# Reading a Minibinder's Interface with an Anti-Sigma Factor Antagonist

The target is an anti-sigma factor antagonist from Streptomycetaceae. Its site combines loops bearing acidic and aromatic side chains with a helical surface rich in leucine.

Target sequence: MNSVLHLGLVDTRGQTAALAVAGELDLFTAADLGRGVEEVLNEYSTVILDLAGVTFCDSSGLNALLHLRRHAQDTGGQLALAAPPAQMLRLLTLTGMDSVFALYGSLAEAWAAHPTPGAPPTA

Starting minibinder, 78 residues: SVRELASQVKSSLKKLVAIPGSDIEAGDKLLFEGSSYAAELADPGVSPERDKELEKKIKEIIKKLDDLIKEYEKLNNN

Computed backbone of the complex, before any changes:
Amino acid sequence: MNSVLHLGLVDTRGQTAALAVAGELDLFTAADLGRGVEEVLNEYSTVILDLAGVTFCDSSGLNALLHLRRHAQDTGGQLALAAPPAQMLRLLTLTGMDSVFALYGSLAEAWAAHPTPGAPPTA
Amino acid sequence: SVRELASQVKSSLKKLVAIPGSDIEAGDKLLFEGSSYAAELADPGVSPERDKELEKKIKEIIKKLDDLIKEYEKLNNN
């Protein structure tokens, strides 16, 4: 009965950080998810969550992500979600939350959409 | 307890989706409903009357998931 959550800093580019999320996003890990991602948001204005390692997500997991999105907006930053696994994407679609988040199919796509400050976008 | 009920919803969903050909969409809807009730139940502001109502709703969700599991296990094992 022990849900597990791991957060790992993958990369940083200027004021953008990519944070790998692994394990379960549920009632038991929502607080740890919130605290861990908020710590990164305190140092970086944009945080990309790489969700490829998430093995389970429920409404508590989604609510934690919504709270984090609001936290980022309140501080002038943003939260992006990359590579949600199929179960999570189905839940986002079921709830209409897929239109609420900056959502990308891969970490590479998320990075391309959030260039470092001062760098012009391609084309 | 809310912990036990939330764990049962998760466990039943995981069992259902592991069965080949099961109704994953029905499972996803039940998961969302059950986990939403569990999150509300975990809120310390919930009234005692709402507390009991939420426990009943979560138990009904678990039963629906378990009934689906039984049906699809029969279809795959016979």
């Amino acid at each position: 009965m022990n849900s597990v959550l791991h957060l790992g800093l993958v990369d940083t580019r200027g004021q953008t950080a990519a944070l790998a999320v692994a394990g379960e996003l549920d009632l038991f890990t929502a607080a740890d998810l919130g605290r861990g991602v908020e710590e990164v948001l305190n140092e970086y204005s944009t945080v990309i969550l790489d969700l490829a390692g998430v093995t389970f997500c429920d409404s508590s997991g989604l609510n934690a992500l919504l709270h984090l999105r609001r936290h980022a907006q309140d501080t002038g930053g943003q939260l992006a979600l990359a590579a949600p696994p199929a179960q999570m994407l189905r839940l986002l679609t079921l709830t209409g939350m897929d239109s609420v988040f900056a959502l990308y199919g891969s970490l590479a796509e998320a990075w391309a959409a959030h260039p470092t400050p001062g760098a012009p976008p391609t084309a | 307890s809310v912990r036990e009920l939330a764990s049962q919803v998760k466990s039943s969903l995981k069992k259902l989706v592991a069965i080949p050909g099961s109704d994953i969409e029905a499972g996803d809807k039940l998961l969302f409903e059950g986990s939403s009730y569990a999150a509300e139940l975990a809120d310390p502001g919930v009234s005692p009357e709402r507390d009991k109502e939420l426990e009943k709703k979560i138990k009904e969700i678990i039963k629906k998931l378990d009934d689906l599991i039984k049906e699809y296990e029969k279809l795959n094992n016979n």

Every structure and binding effect here is computed, and none is measured. Each design edits the binder and is compared with the reference, the best design so far, beginning with the starting sequence.

## The target's loops and the S59 region

Problem: With K10→H, does the binder become less sticky toward the target?

Solution: Yes, it is predicted to be far less sticky. K10, on the binder's first helix, forms salt bridges with target E24 and D26 and a hydrogen bond with target S3. Histidine loses these, though it touches target D26 and F56 and hydrogen-bonds to D58. Binder K14 also loses its bridge to target E24. A shorter, mostly neutral side chain probably serves this acidic patch poorly.

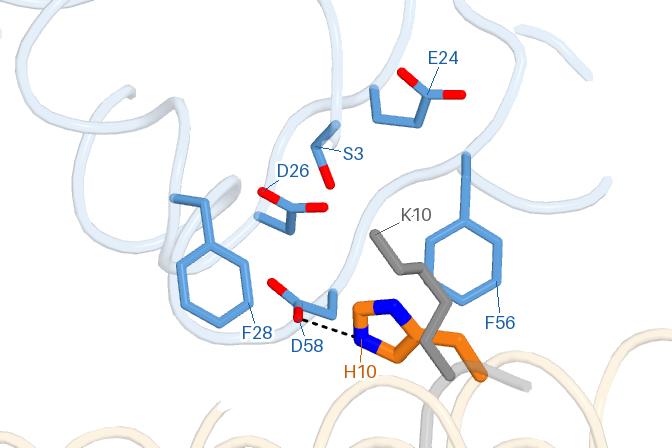
K10→H, with the old side chain gray, the new one orange, and target S3, E24, D26, F56 and D58 blue. Each close-up shows one of several predicted models, with close polar atoms joined by dashes; the text counts only contacts that most of the models share.

Problem: Do A6→S, I24→P and S35→D together improve, impair or maintain binding?

Solution: They are predicted to impair it severely, leaving no reliable pose. In the reference, these positions meet target F28, R90 and the D58–S59 pair, respectively. Proline may disturb the binder's second helix, and aspartate may repel target D58, but their effects cannot be separated.

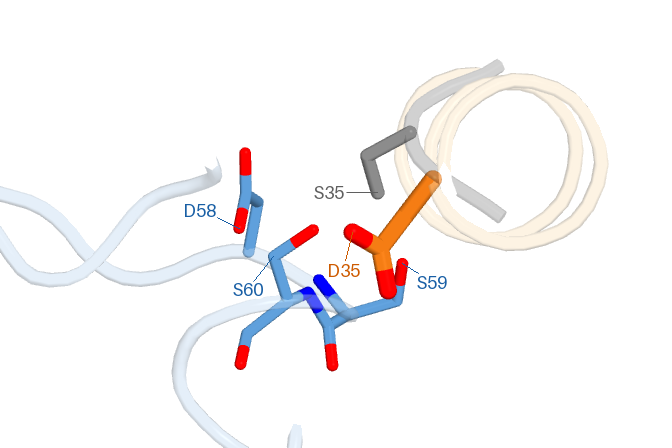
S35→D overlaid on the reference pose, beside target D58, S59 and S60.

Problem: What is the net effect of S35→N alone?

Solution: A large loss in computed binding. Binder S35, on the second helix, lies against target D58 and hydrogen-bonds to both the backbone and side chain of target S59. The variant cannot be placed with confidence, but asparagine is plausibly too large for this close fit.

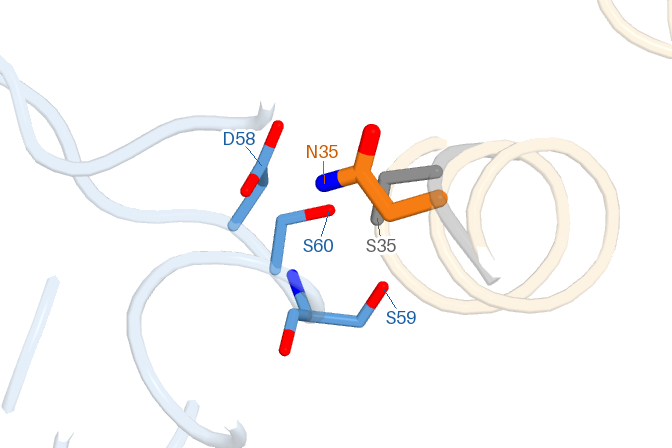
S35→N on the reference pose, with target D58, S59 and S60.

Problem: In short, what is the expected effect of A6→V?

Solution: It is expected to diminish binding greatly. Both side chains rest against target F28 from the first helix, while binder K14 loses touch with target F56. These contacts hardly explain so large a drop, though branched valine may crowd the interface or suit the helix less well.

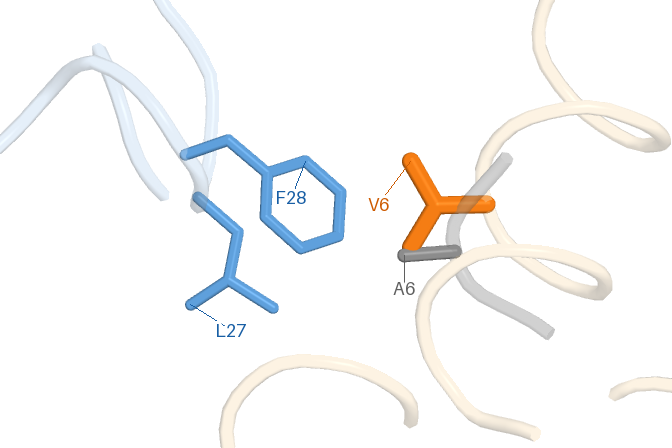
A6→V beside target L27 and F28.

Problem: Do L31→K, S35→A and A38→V weaken or strengthen the grip?

Solution: They sharply weaken the modelled grip, and no dependable pose emerges. Lysine puts a charge where leucine meets target F56 and D58, alanine removes the hydroxyl facing target S59, and valine adds bulk near target L27. Any of these could contribute.

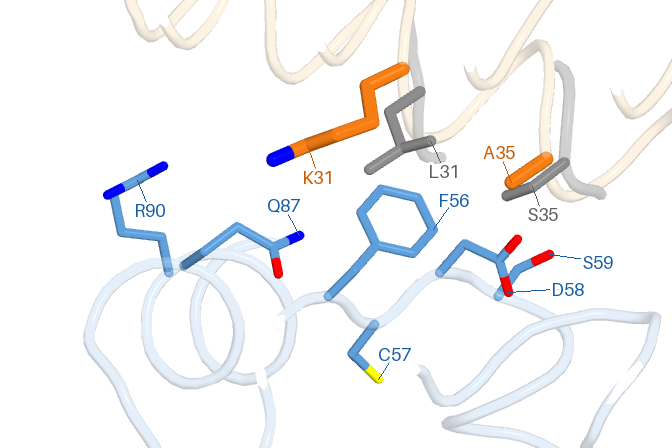
S35→A and L31→K on the reference pose, near target F56, D58 and S59.

## The acidic patch and the leucine surface

Problem: Is the binder less sticky with K10→L, F32→L and A39→S?

Solution: Yes, much less by prediction, with its placement unresolved. In the reference, binder F32 touches target S59, L91 and T95, while binder A39 only grazes target L27 and S60. Removing the charge that pairs with target E24 and D26 is a plausible cause, though it is not isolated here.

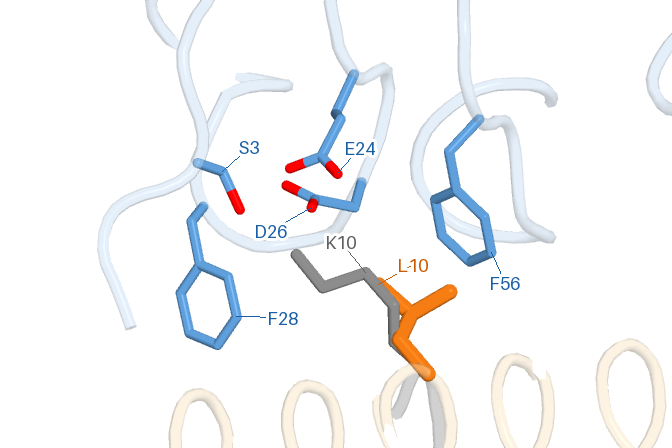
K10→L on the reference pose, facing target S3, E24, D26 and F56.

Problem: Would you expect S7→L with F32→S to improve, impair or maintain binding?

Solution: Predicted binding is badly impaired, with no trustworthy pose. Leucine enlarges the side chain beside target M1. Serine replaces a ring lying against target L91 and T95, which may leave that surface poorly covered.

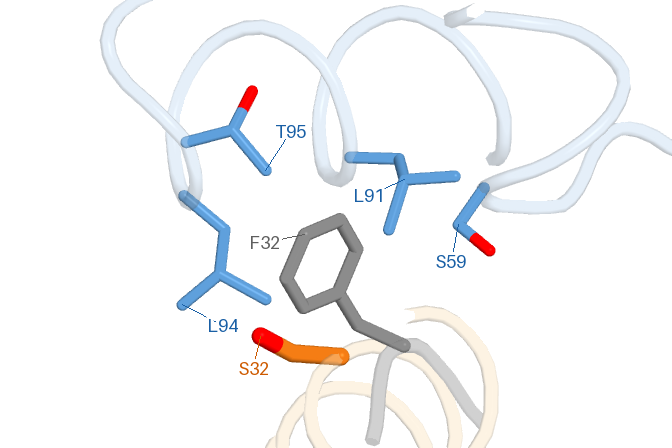
F32→S on the reference pose, with target S59, L91, L94 and T95.

Problem: What do K10→R, F32→L and E71→K do on balance?

Solution: They give a net gain in predicted binding, and all three enter the reference. Binder R10 keeps a salt bridge to target E24. Binder L32 meets target L91 and L94, as binder D28 and E25 now do, respectively. Binder K71, on the third helix, makes no lasting contact. Better packing on the target's leucines may outweigh the contacts lost by binder K14 and S35, but no single edit can take the credit.

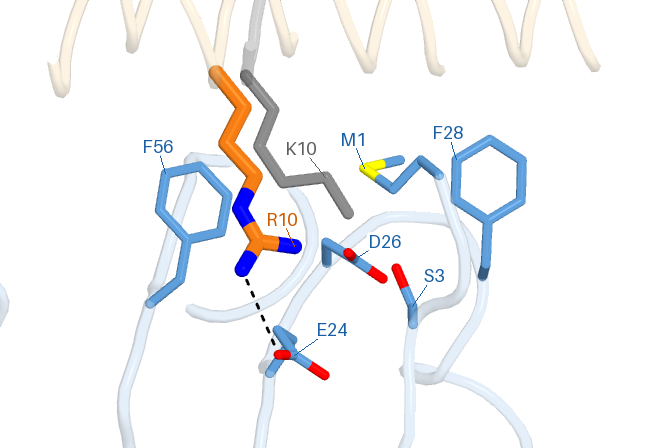
K10→R among target M1, E24, D26 and F56.

Problem: What should we expect from R10→Y?

Solution: Greatly diminished binding is expected, and the pose becomes uncertain. Arginine lies against target M1 and F56 while pairing with target E24. Tyrosine cannot supply that charge, which again suggests that the patch prefers a cation.

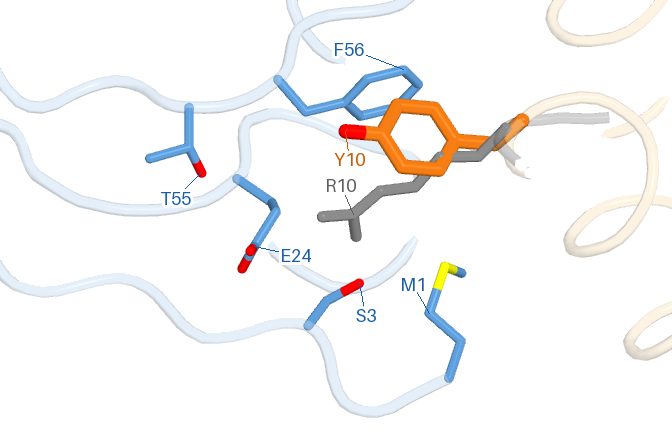
R10→Y on the reference pose, near target M1, E24 and F56.

## Around target F56 and C57

Problem: Is the grip weaker or stronger with R3→E, K29→G and L31→M?

Solution: The computed grip is far weaker, without a credible pose. The original residues touch target F28, L94 and the F56/D58 pair, respectively. Glycine removes a packing side chain and may loosen the second helix, although the other edits could matter as much.

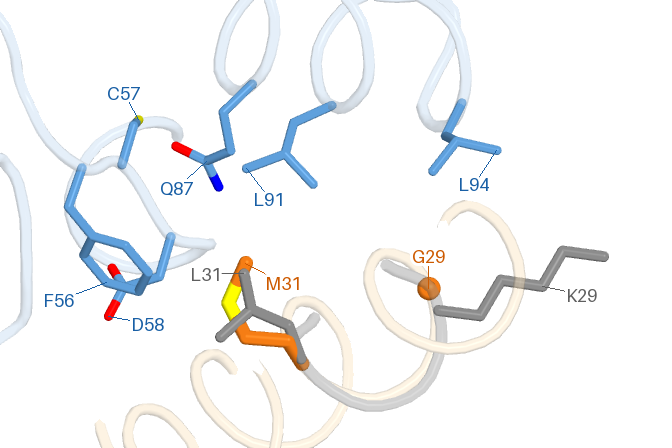
L31→M and K29→G with target F56, D58, L91 and L94.

Problem: Does L31→N make the binder less sticky?

Solution: No, it is predicted to be stickier, and this design becomes the reference. Asparagine keeps leucine's contacts with target F56 and D58 and adds a hydrogen bond to the backbone of target C57. Satisfying that loop backbone may explain the gain. Contacts also shift elsewhere: binder R10 bonds to target S3 and binder K14 regains target F56, while binder E25 leaves target L94.

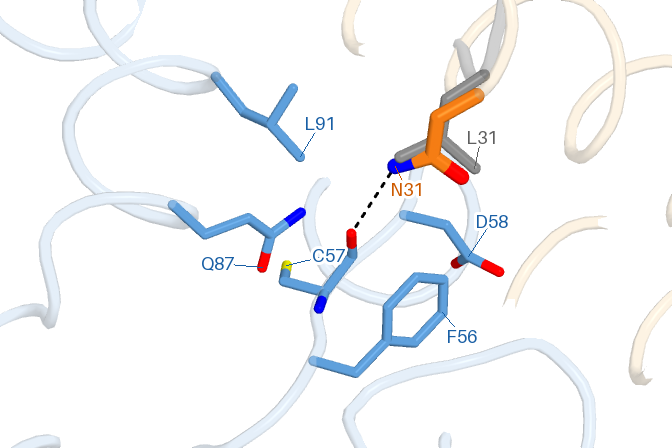
L31→N beside target F56, C57 and D58.

Problem: Will S7→I, K29→F and N31→K improve, impair or maintain binding?

Solution: They heavily impair modelled binding, and no clear pose results. Lysine probably forfeits the bond to target C57, while the other edits add hydrophobic bulk near target M1 and L94. Their separate costs are unknown.

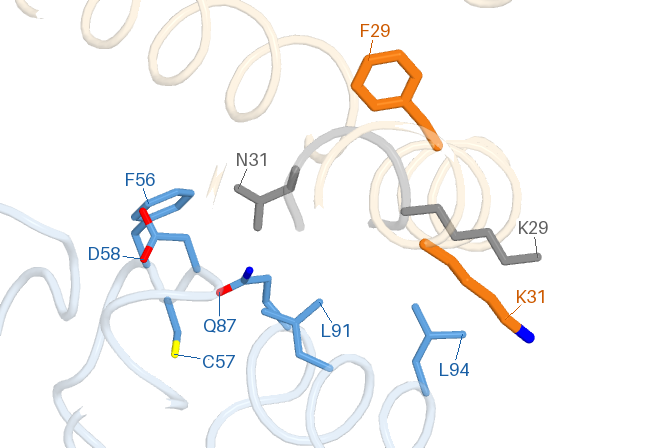
N31→K and K29→F on the reference pose, near target F56, C57 and L94.

Problem: What is the net effect of R3→Q, S7→K and A42→V?

Solution: A large predicted loss. Binder Q3 still touches target F28, and binder V42 still touches target L27. Binder K7 reaches target N2, whereas serine only brushes M1, and binder E25 regains target L94. The contacts do not explain this result.

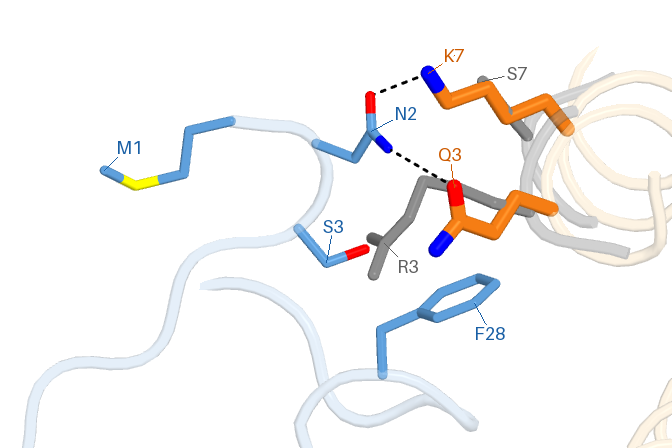
R3→Q and S7→K with target M1, N2, S3 and F28.

Problem: Briefly, how should R10→K, D28→E and N31→L affect binding?

Solution: They are expected to diminish it. Binder K10 bridges target E24 and D26, and binder E28 preserves the bridge to target R90. Leucine keeps the packing on target F56 and D58 but loses the bond to C57. That loss or the longer acid may be responsible, despite added contacts elsewhere.

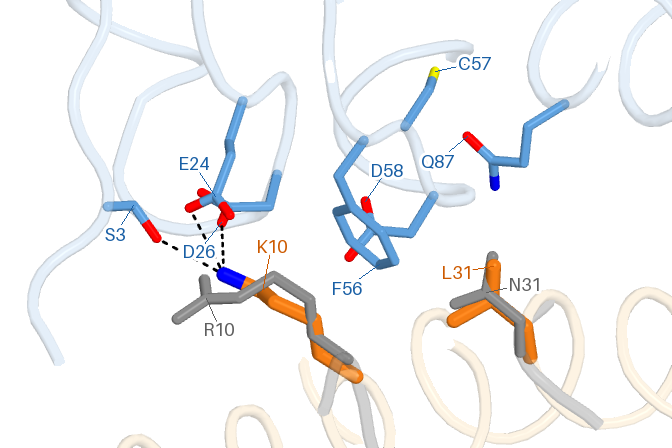
R10→K and N31→L among target E24, D26, F56 and C57.

## The flanks at target F28 and Q87

Problem: Does A6→L weaken or strengthen the grip?

Solution: It weakens the predicted grip drastically, leaving no convincing pose. Taken with the valine result, this suggests that the space against target F28 suits alanine's methyl group and little more.

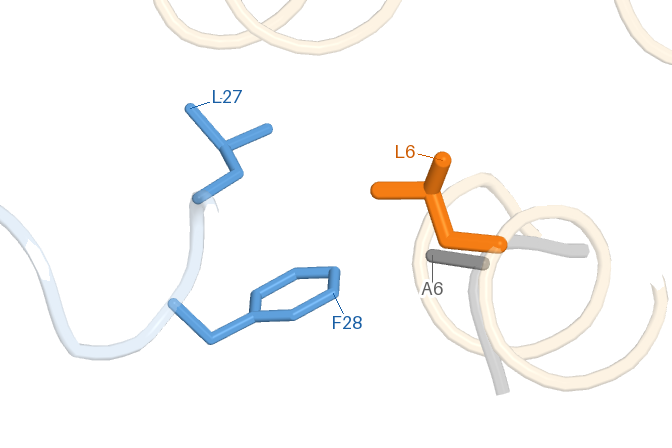
A6→L beside target L27 and F28.

Problem: With R10→K and L13→Y, does the binder become less sticky?

Solution: No, it is computed to be stickier, and both edits join the reference. On the first helix, binder L13 scarcely reaches target F56 and Q87, whereas tyrosine lies against both and hydrogen-bonds to Q87. Lysine bridges target E24 as well as D26, arginine's partner. Binder K14 also regains target E24, though binder S36 loses a hydrogen bond to target S59. Either edit, or both, may supply the gain.

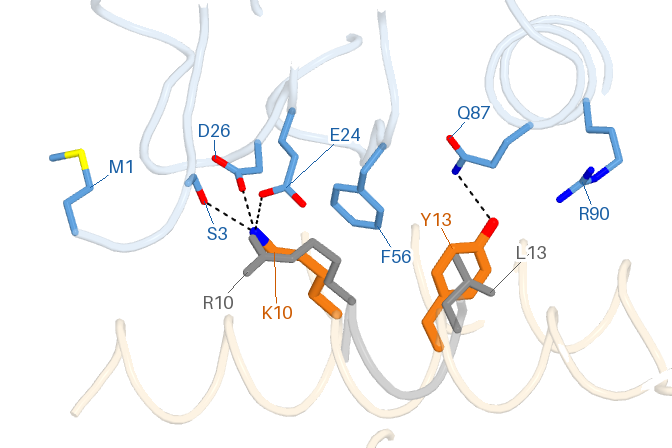
R10→K and L13→Y with target E24, D26, F56 and Q87.

Problem: Do R3→M and N31→W improve, impair or maintain binding?

Solution: They are predicted to impair it. Methionine still meets target F28, and tryptophan keeps the bond to target C57 while reaching D58 and L91. However, binder A6 leaves target F28, and binder K10 loses target S3 and D26. The bulky ring may gain local contact at the first helix's expense, though methionine could also contribute.

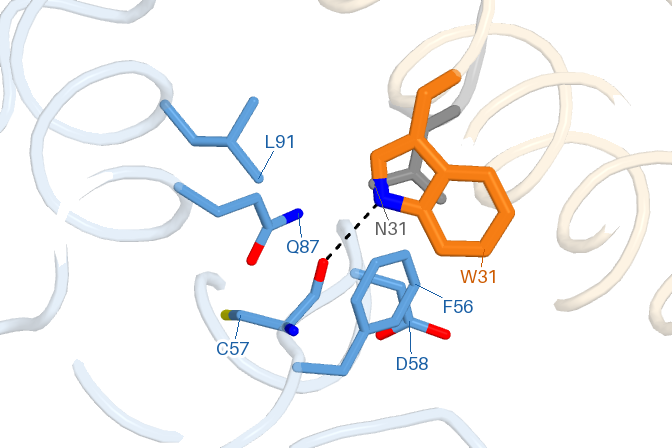
N31→W among target F56, C57, D58 and L91.

Problem: What is the net result of A26→G with N31→L?

Solution: Essentially no change in predicted binding, so the reference stays. Binder position 26 has no persistent target contact either way. Leucine loses the bond to target C57 but touches F56 and D58, and binder Y13 gains a hydrogen bond to target R90. These changes may offset each other, so the C57 bond appears dispensable here.

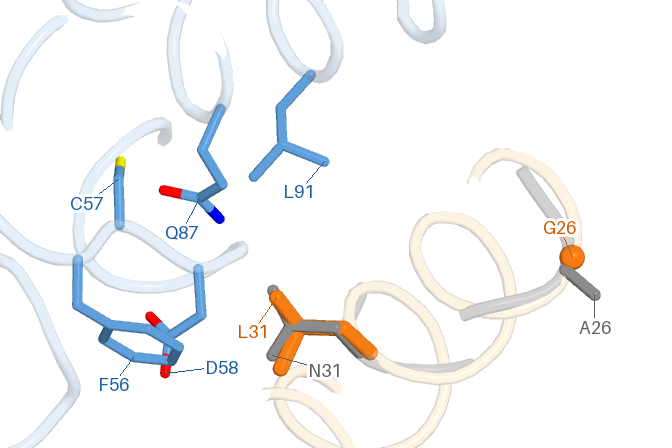
N31→L and A26→G, with target F56, C57 and D58.

Problem: Do R3→K, K14→H and A39→V loosen or tighten the grip?

Solution: They greatly loosen the modelled grip, and the binder adopts a different pose. Binder K3 lacks arginine's contact with target F28, and binder V39 has no stable partner. Binder H14 touches target Q87 in place of E24 and F56. The lost salt bridge may matter, but the shifted pose obscures each edit's role.

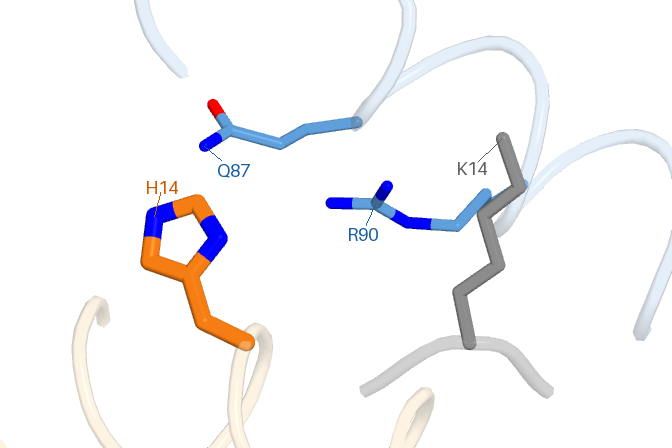
K14→H with the old binder overlaid on the new pose, near target Q87 and R90.

## The whole interface

The best design overall carries L13→Y, L31→N, F32→L and E71→K, with position 10 back at lysine. Its predicted binding is far better than that of the starting design, and its interface is modelled with confidence.

Final sequence: SVRELASQVKSSYKKLVAIPGSDIEAGDKLNLEGSSYAAELADPGVSPERDKELEKKIKEIIKKLDDLIKKYEKLNNN

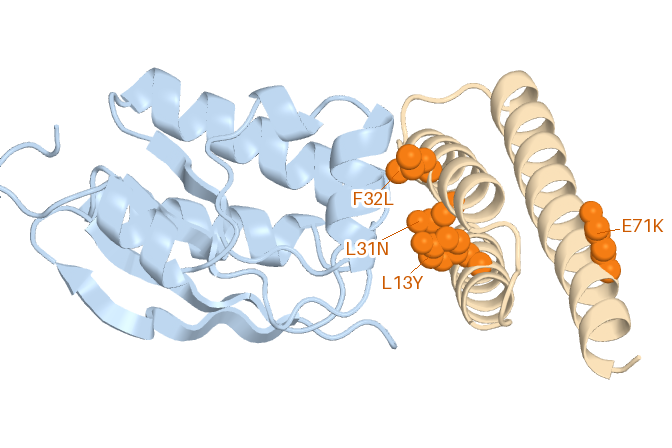
The final complex, with the target pale blue, the binder pale orange, and side chains that differ from the start as orange spheres.

On the binder's first helix, the predictions favor a long cation at position 10 for target E24 and D26, supported by binder K14. They favor a small alanine at position 6 against target F28. Binder Y13, tested only alongside K10, offers a ring and a hydroxyl to target F56 and Q87.

On the second helix, they favor a compact serine at position 35 for hydrogen bonding to target S59. Binder N31 suits the backbone of target C57, although leucine can do about as well in one setting. The best design also sets binder L32 against target L91 and L94, and pairs binder D28 with target R90.

The clearest things to avoid are added bulk at binder positions 6 and 35 and loss of the positive charge at 10. Lysine at 31, serine at 32, proline at 24 and glycine at 29 also merit caution, though each appears only alongside other edits.